# An antibody Fv against a 2OG-Fe(II) oxygenase from Methylophilaceae

Target, a 2OG-Fe(II) oxygenase: MTSPTLQHSISTITDNIAKQGYAVIEQFLNPQEIACLATHAKFLQNAGEMHKATTGITKVENPTLRGDFIHWIDASDASEAEIDYLNLMSELQQAINQAFFLGLFEFESHFAIYPPGAGYQKHLDQFIGKSERKISSILYLNDDWKAEDGGQLRMYLDENDTTRFIDITPQAGKMVVFLSSDFLHEVLPANRERMSITGWFRARSLNS

Starting Fv, with heavy (H:) and light (L:) chains each numbered sequentially: VH: QVQLVQSGAEVKKPGASVKVSCKASGYISGDEYLHWVRQAPGQGLEWIGKIILPPEIPHFNQKFEDRATLTVDRSTSTVYMELSSLRSEDTAVYYCAKRVKVKRIYWGQGTTVTVSS VL: DIQMTQSPSSLSASVGDRVTITCRTSGNNPNRVAWYQQKPGKAPKLLIYNTDSSKDAVPSRFSGSGSGTDYTLTISSLQPEDFATYYCQHFYSSPYTFGGGTKVEIK

Co-folded model of the target and the binder:
Amino acid sequence: MTSPTLQHSISTITDNIAKQGYAVIEQFLNPQEIACLATHAKFLQNAGEMHKATTGITKVENPTLRGDFIHWIDASDASEAEIDYLNLMSELQQAINQAFFLGLFEFESHFAIYPPGAGYQKHLDQFIGKSERKISSILYLNDDWKAEDGGQLRMYLDENDTTRFIDITPQAGKMVVFLSSDFLHEVLPANRERMSITGWFRARSLNS
Amino acid sequence: QVQLVQSGAEVKKPGASVKVSCKASGYISGDEYLHWVRQAPGQGLEWIGKIILPPEIPHFNQKFEDRATLTVDRSTSTVYMELSSLRSEDTAVYYCAKRVKVKRIYWGQGTTVTVSS
Amino acid sequence: DIQMTQSPSSLSASVGDRVTITCRTSGNNPNRVAWYQQKPGKAPKLLIYNTDSSKDAVPSRFSGSGSGTDYTLTISSLQPEDFATYYCQHFYSSPYTFGGGTKVEIK
């Protein structure tokens, strides 16, 4: 059963997506829940399960484009911390489907760890006209994040005016949810390690 | 391969406490999700709680939350389950179990706890 | 909390029979149901995880199915070594409750 606090956060997410196409929730998860996920990310890193991220259809590593290491979560053989997160995101998926009738059927996600100095250049998660990714999500895992640490998610609010953006710090417990095709964004370099879980809610392609 | 070895049988009076140990061999710190399950004589399985190692955060079935404690000694790879204010209905076999991802689970041999006046 | 209602509580069957055991959940669709076999004096043994995935080395006569609130363990042709008690468990959210058990007796 979903707690009243989680239900309120989910309602806020769906309301803000309707109003502006994105939502930012402070403390979507509490510090204990974050500690479990962050510890799992460090375990994956120490076990050699984090791999340099690739981009595009060719799956080529391009460290000037993106500098994170990732681990895709395998829903069929997940850890307990991963299962807890996937179950929570299933509740959010249901709420998004009920609010917007998007037909979302799948959530794919991965841990991401950026070494100090690494970033991710401006991009869209979904190119117009060809993708099953409808909604992007990012959960941040970093305790005690300070302004001088850098590492903001810079999200551009208008594709025709790159001076219009917001900067979102990757503070632990924060959840960012946005329409995948609508917001150019980038990860600015940080002077410390930066951890997150990034995921996408997918709908089926309309093939003809 | 993971082996879980539990402490020996205990006989306790009502109102006392019991502390059952579960020592793991062959497991790697950092993926420790250790569960406790009990089974009263002739009854089914009952989930008590779990602890994550690290950061050593316990979660309990609400039924046990006010009487159960889970602790860890990482130097010996041992988890302890303590149940206080024992009642006759706490008589059971207590199992520890480690789940490594959804498809791998390892069980201890069980510890019989008898509560009698 | 999700409750697991398992039925029947016991059954008797002959070698070769098809046996069906059911679990019904009280709420949320966990779709992460496990089935265990337990023989007297032994710890439970995992047979099925994620509702329908068989553990390695589990005989093919054991299968799981289900969705929503209704989940099933099937033994397609009962063997003498299948005398045991069977439990379902959800692994969706804490607490990870078990069904009440089904004792299978072979005549």

All structures and outcomes described here were predicted by computer, and none was measured in a laboratory.

## The heavy-chain loops and the target helices

The first mutant changed H:Ser29 to Glu in CDR-H1, and predicted binding went down. Both side chains only grazed Phe43 of the target (target residues carry no prefix), so the new charge found no partner. Elsewhere, H:His35 lost its packing against Glu80, and L:Phe91 drew away from Glu80 and Ile83. The cost may have come from this loosening, although the contacts did not show its cause. The starting design remained the parent, the best design so far and the basis of the next mutant.

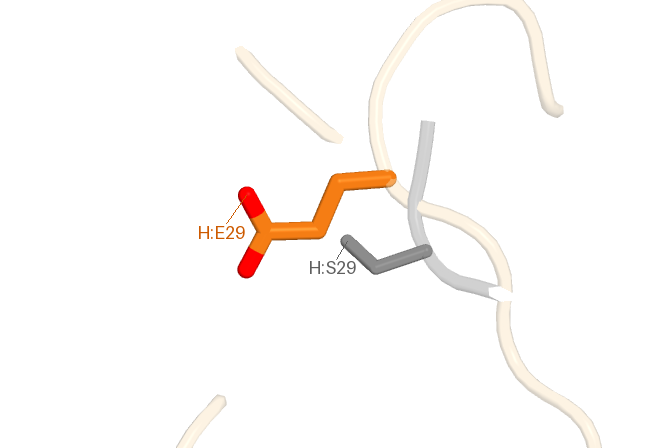
H:Ser29 to Glu, with no target residue near enough to draw; close-ups show the old side chain in gray, the new one in orange and target residues in blue. Only one of the repeated predictions is pictured each time, with dashes for its possible hydrogen bonds; the text counts only contacts that most of the models share.

Changing H:His35 to Phe, also in CDR-H1, made the binder far inferior to the parent in predicted binding. The histidine had rested against Glu80 and formed a hydrogen bond with it, whereas the mutant could not be placed reliably on the target. Phenylalanine is somewhat larger and has no polar ring atoms, so it may have crowded the carboxylate while depriving it of a partner. The histidine was kept.

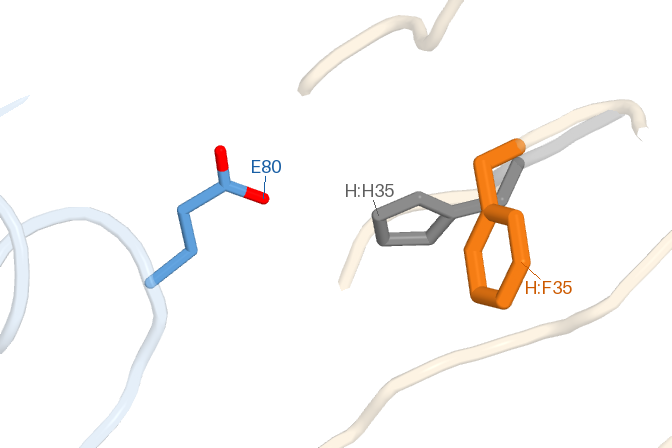
H:His35 to Phe, shown with target Glu80.

The edit H:Pro55 to Leu in CDR-H2 brought a probable gain in predicted affinity. Proline had lain against Ala35 and Thr39 on a target helix, and leucine lay against Ala35 and Cys36. A longer, flexible hydrocarbon side chain plausibly suited these small, largely nonpolar residues better. The gain came even though H:His35 lost its packing against Glu80 and H:Lys50 lost its salt bridge to Asp84. This mutant became the parent.

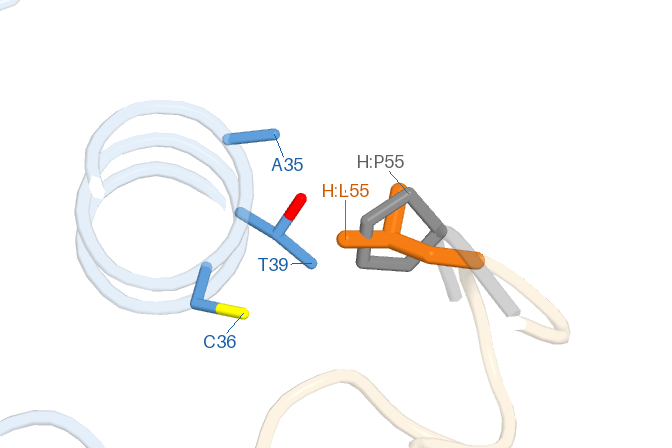
H:Pro55 to Leu, shown with target Ala35, Cys36 and Thr39.

## Around the target loop from Ala75 to Ser79

With the framework edit L:Tyr49 to His, the modelled interface was about as good as the parent's. Either ring made only glancing contact with Ser76. H:Lys50 regained its salt bridge to Asp84, H:Lys101 formed one with Asp77, and L:Arg32 settled against Asn87. In exchange, H:Val102 left Asp77 and L:Asn50 lost its hydrogen bond to the Ser76 backbone. These shifts apparently balanced, and the edit was not retained.

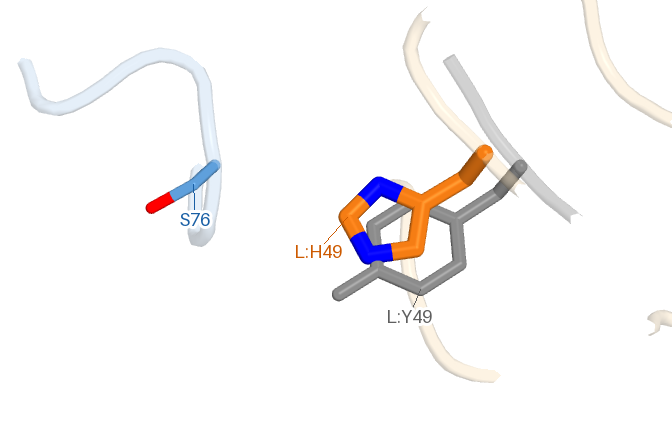
L:Tyr49 to His, shown with target Ser76.

When H:Tyr33 to His, H:Pro54 to Ala and H:Lys103 to Pro were applied together, predicted binding stayed flat. H:His33 preserved the tyrosine's contact with Glu80 and added a hydrogen bond, but H:Ala54 receded from Thr39, and H:Pro103 merely skirted Ser76 and Asp77 where lysine had leaned on Asp77. Neighboring contacts shifted in both directions. A helpful edit could have masked a harmful one, so none could be judged separately, and the parent stood.

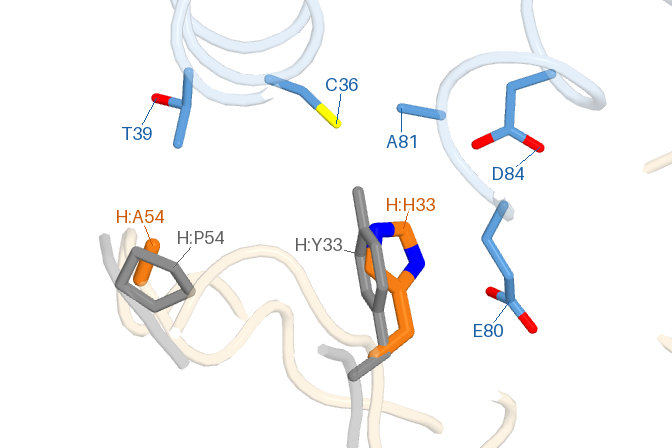
H:Tyr33 to His and H:Pro54 to Ala, shown with target Cys36, Thr39, Glu80, Ala81 and Asp84.

The single edit H:Lys103 to Asn in CDR-H3 made the binder superior to the parent in predicted binding. Asparagine itself only brushed Ser76 and Asp77, giving up the lysine's packing against Asp77. However, H:Lys101 now engaged Asp77 through a salt bridge and a backbone hydrogen bond, and H:Lys50 recovered Asp84, while L:Asn50 let go of the Ser76 backbone. A short, neutral side chain may have left the neighboring lysine freer to pair with the aspartate. Similar contacts had appeared in neutral mutants, so this explanation was tentative. The edit was carried forward.

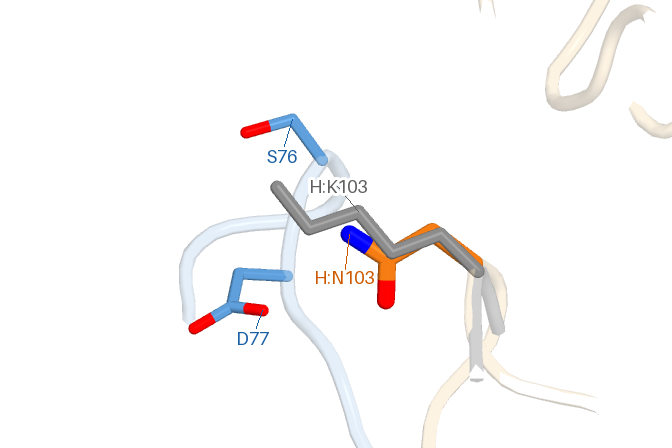
H:Lys103 to Asn, shown with target Ser76 and Asp77.

Changing L:Arg32 to Trp in CDR-L1 led to a probable loss in predicted affinity. Arginine had lain along Ile83 and Asn87, with a hydrogen bond to the latter. Tryptophan kept these contacts and also reached Ala75 and Leu86, but L:Tyr49 lost both its packing against Ser76 and its hydrogen bond to that residue's backbone. The rigid indole may have disturbed the fit along the target loop, and it also removed a positive charge near an acidic surface. Arginine was kept.

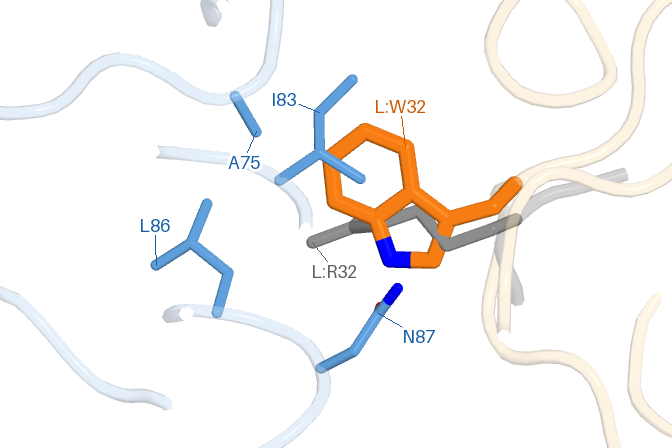
L:Arg32 to Trp, shown with target Ala75, Ile83, Leu86 and Asn87.

## The heavy-chain face from Cys36 to Glu80

The next mutant combined H:Asp31 to Ser, H:Ile52 to Phe and H:Arg99 to Gly, and its modelled interface was better than the parent's. H:Ser31 preserved the aspartate's hydrogen bond to His40 and rested against that residue instead of Phe43. H:Phe52 spanned Cys36 and Thr39, where isoleucine had reached only Cys36. H:Gly99 gave up the arginine's salt bridge to Glu80 and made no lasting contact.

Nearby, H:Asn103 gained hydrogen bonds to Asp77 and the Ser76 backbone, while H:Leu55 withdrew from Cys36 and H:Val102 from Asp77. Broader coverage of the helix or a more adaptable CDR-H3 could each have helped, but no edit was tested alone. All three passed into the new parent.

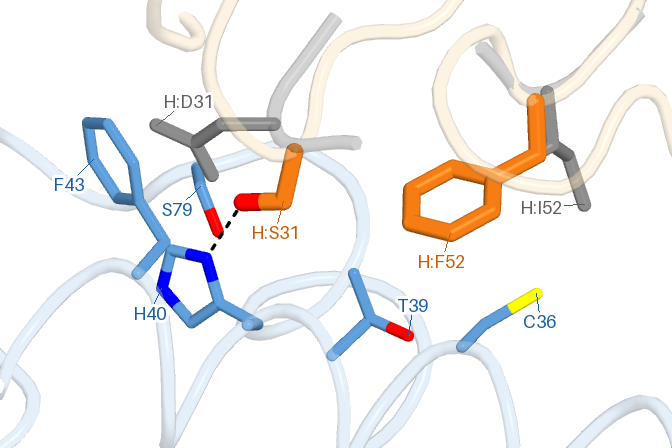
H:Asp31 to Ser and H:Ile52 to Phe, shown with target Cys36, Thr39, His40, Phe43 and Ser79.

## The light-chain face from Ala75 to Gln94

When L:Pro30 to Phe was applied in CDR-L1, predicted binding held level. Proline had been at the fringe of Ser90 and Gln94, whereas phenylalanine lay against both and against Glu91. These residues are polar, and covering them with a hydrophobic ring presumably offered little reward. The edit was dropped.

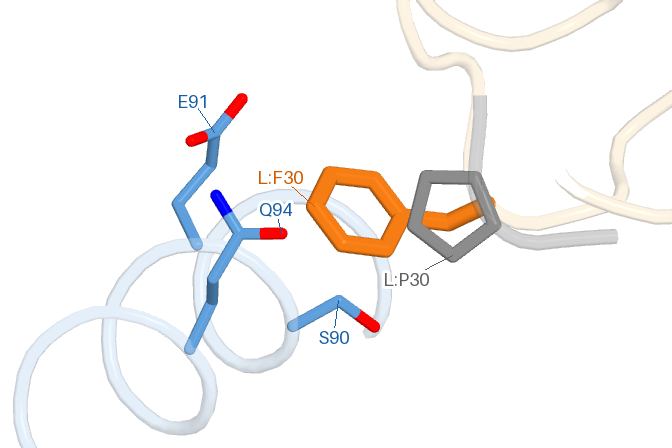
L:Pro30 to Phe, shown with target Ser90, Glu91 and Gln94.

L:Arg32 to Trp, now made in the newer parent, left the binder inferior in predicted binding. Tryptophan again added Ala75 and Leu86 to the arginine's contacts with Ile83 and Asn87. This time H:Asn103 and L:Tyr49 lost their hydrogen bonds to the Ser76 backbone, and L:Asn50 lost its bond to the Ala75 backbone. The repeat supported the inference that an indole lodged here unsettled the adjoining loop contacts. The parent was unchanged.

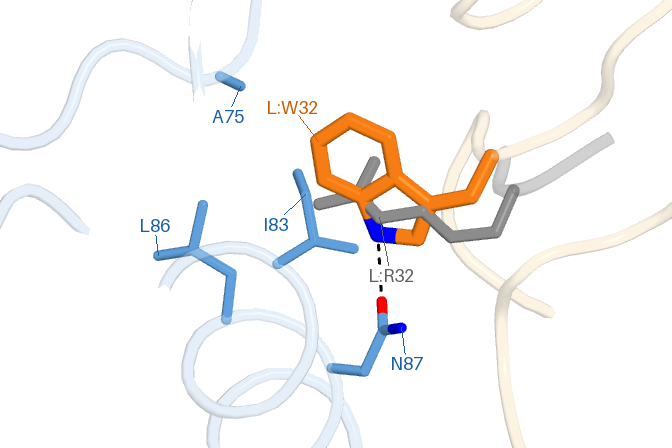
L:Arg32 to Trp in the newer parent, shown with target Ala75, Ile83, Leu86 and Asn87.

The edit L:Tyr49 to Phe probably made no real difference to predicted affinity. Removing the hydroxyl abolished the hydrogen bond to the Ser76 backbone, while the ring stayed against Ser76. That bond thus seemed dispensable, and its loss alone was unlikely to explain the tryptophan results. Tyrosine was retained.

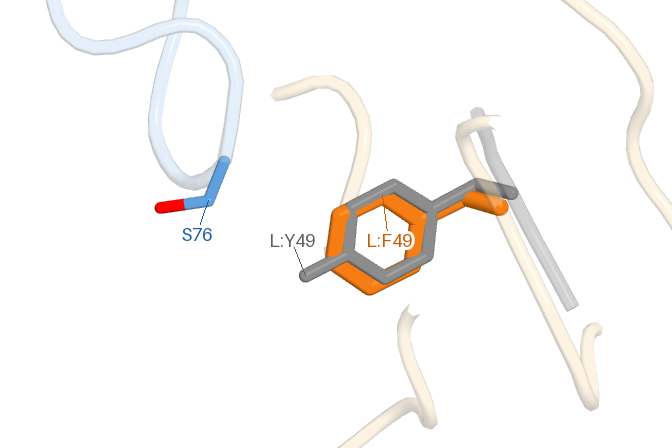
L:Tyr49 to Phe, shown with target Ser76.

With H:Ser29 to Phe, L:Arg32 to Trp and L:Pro95 to Thr together, the modelled interface roughly equalled the parent's. Neither H:29 nor L:95 held a consistent contact before or after, and tryptophan now touched only Ile83. Contacts appeared between H:Val100 and Phe43, H:Val102 and Glu80, and L:Phe91 and Asp84. The H:Lys50 salt bridge to Asp84 disappeared, as did hydrogen bonds from L:Asn50 to Ala75 and from L:Tyr92 to Asn87. A slightly different seating may have accommodated the indole, but neither companion edit could be singled out. None was adopted.

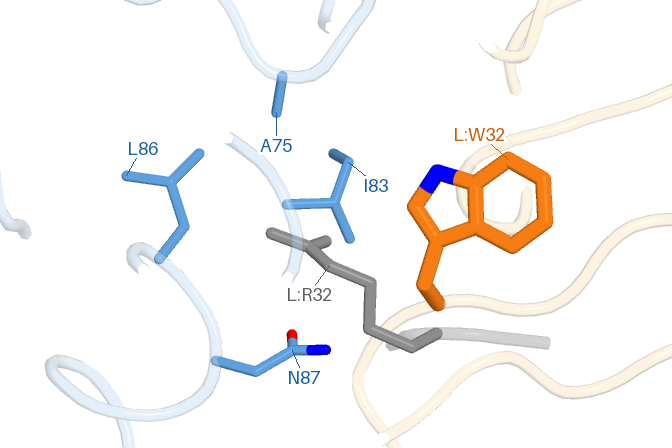
L:Arg32 to Trp in the mutant with H:Phe29 and L:Thr95, shown with target Ala75, Ile83, Leu86 and Asn87.

When L:Pro30 to Phe, L:Arg32 to Trp and L:Tyr92 to Phe were applied together, predicted binding fell. L:Phe30 covered Asn87, Ser90 and Glu91, tryptophan again extended to Ala75 and Leu86, and L:Asn29 gained a hydrogen bond to Gln94. In CDR-L3, L:Phe92 kept its backbone hydrogen bond to Asn87 but lost the tyrosine's packing against Asn87 and Glu91 and its hydrogen bond to Glu91. Since tryptophan alone had been unfavorable, the cost of removing this hydroxyl remained uncertain. The parent stood.

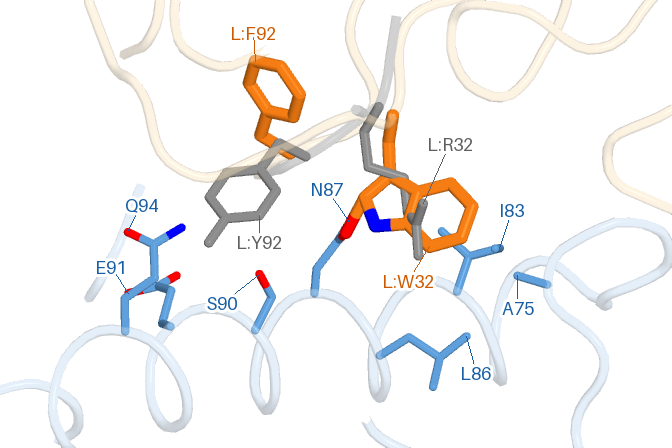
L:Arg32 to Trp and L:Tyr92 to Phe, shown with target Ala75, Ile83, Leu86, Asn87, Ser90, Glu91 and Gln94.

## The rim of the interface

Changing H:Arg104 to Lys in CDR-H3 left the binder on par with the parent in predicted binding. Arginine had only skimmed Asp77, and lysine, with the same charge, made no persistent contact. H:Asn103 lost its hydrogen bond to the Ser76 backbone without evident cost. The edit was set aside.

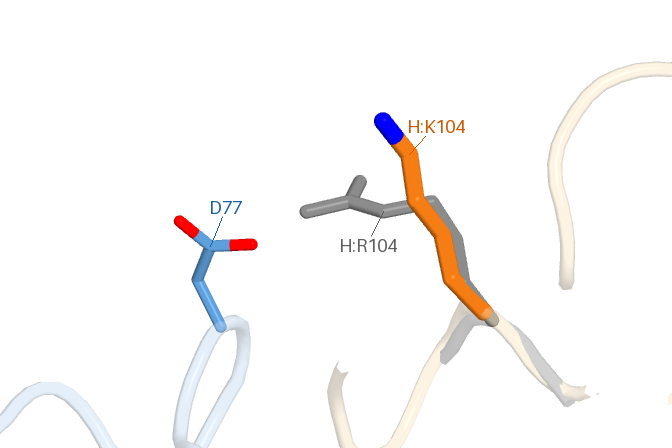
H:Arg104 to Lys, shown with target Asp77.

For H:Pro54 to Lys in CDR-H2, predicted affinity was probably unchanged. Lysine rested against Thr39 as proline had, and L:Tyr96 gained a hydrogen bond to Asp84. The hydrocarbon portion of lysine presumably stood in for the ring, while its charge found no partner. Proline stayed.

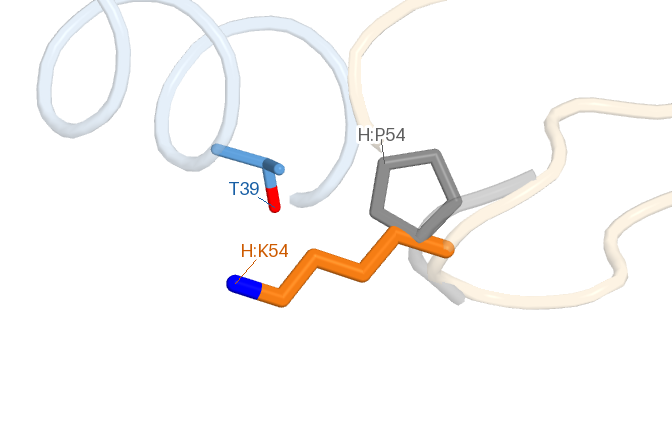
H:Pro54 to Lys, shown with target Thr39.

With L:Pro30 to Asn, the modelled interface was comparable to the parent's. Unlike the more distant proline, asparagine formed a hydrogen bond with Asn87 and lay against Ser90. L:Tyr92 gained a hydrogen bond to Ser90, but L:Arg32 lost its packing against Asn87. Polar contacts at this edge probably did little more than replace those with water, and the edit was not kept.

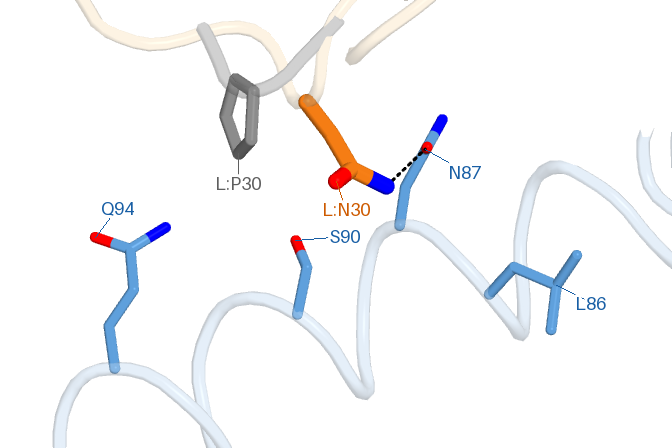
L:Pro30 to Asn, shown with target Leu86, Asn87, Ser90 and Gln94.

When H:Val100 to Thr was applied in CDR-H3, predicted binding stayed where it was. The two side chains have similar shapes, and each only grazed Ser79, so the added hydroxyl had little to act on. Valine was retained.

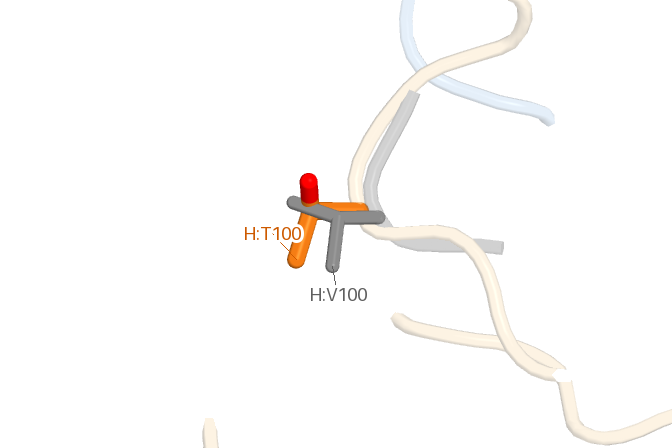
H:Val100 to Thr, with no target residue near enough to draw.

## What the target wants from a binder

The best design carried H:Ser31, H:Phe52, H:Leu55, H:Gly99 and H:Asn103 with an unchanged light chain. It had a confidently modelled interface and was predicted to bind far better than the starting Fv.

Final sequence: VH: QVQLVQSGAEVKKPGASVKVSCKASGYISGSEYLHWVRQAPGQGLEWIGKIFLPLEIPHFNQKFEDRATLTVDRSTSTVYMELSSLRSEDTAVYYCAKGVKVNRIYWGQGTTVTVSS VL: DIQMTQSPSSLSASVGDRVTITCRTSGNNPNRVAWYQQKPGKAPKLLIYNTDSSKDAVPSRFSGSGSGTDYTLTISSLQPEDFATYYCQHFYSSPYTFGGGTKVEIK

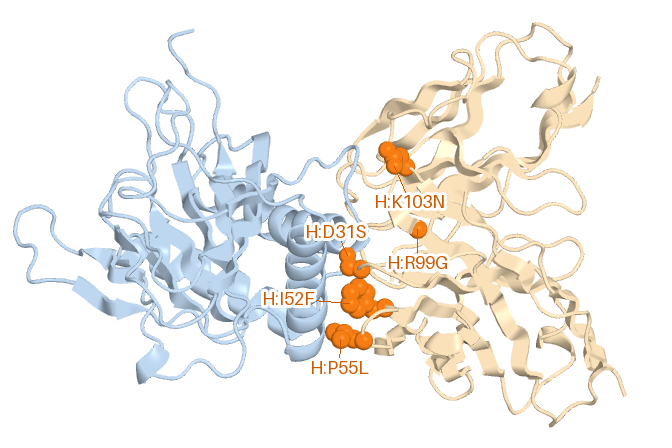
The final complex, with the target in pale blue, the binder in pale orange and side chains that differ from the start as orange spheres.

The predictions favored polar and basic partners for the acidic center of the site. H:His35 bonded to Glu80 with H:Tyr33 alongside, H:Lys50 bridged Glu80 and Asp84, and H:Lys101 paired with Asp77. More positive charge was not always better, since the best design did without H:Arg99 and had a small neutral amide at H:103. H:Val102 tied its backbone to that of Ala78 and rested against Ile83.

Along the helix from Gln32 to Thr39, the predictions favored hydrophobic side chains: Leu at H:55, whose benefit was seen in isolation, with H:Ile57 and H:Phe52, the latter tested only in combination. H:Ser31 supplied a hydrogen bond to His40. On the light chain, they favored keeping the flexible L:Arg32 along Ile83 and Asn87 and, less certainly, L:Tyr92 against Asn87 and Glu91.

The edits to avoid, by these predictions, were Phe at H:35 above all, Glu at H:29, and Trp at L:32, which was at best neutral in combination. Positions L:30, L:49, H:54, H:100 and H:104 tolerated the substitutions tried, but extra contact at the polar rim brought no predicted gain.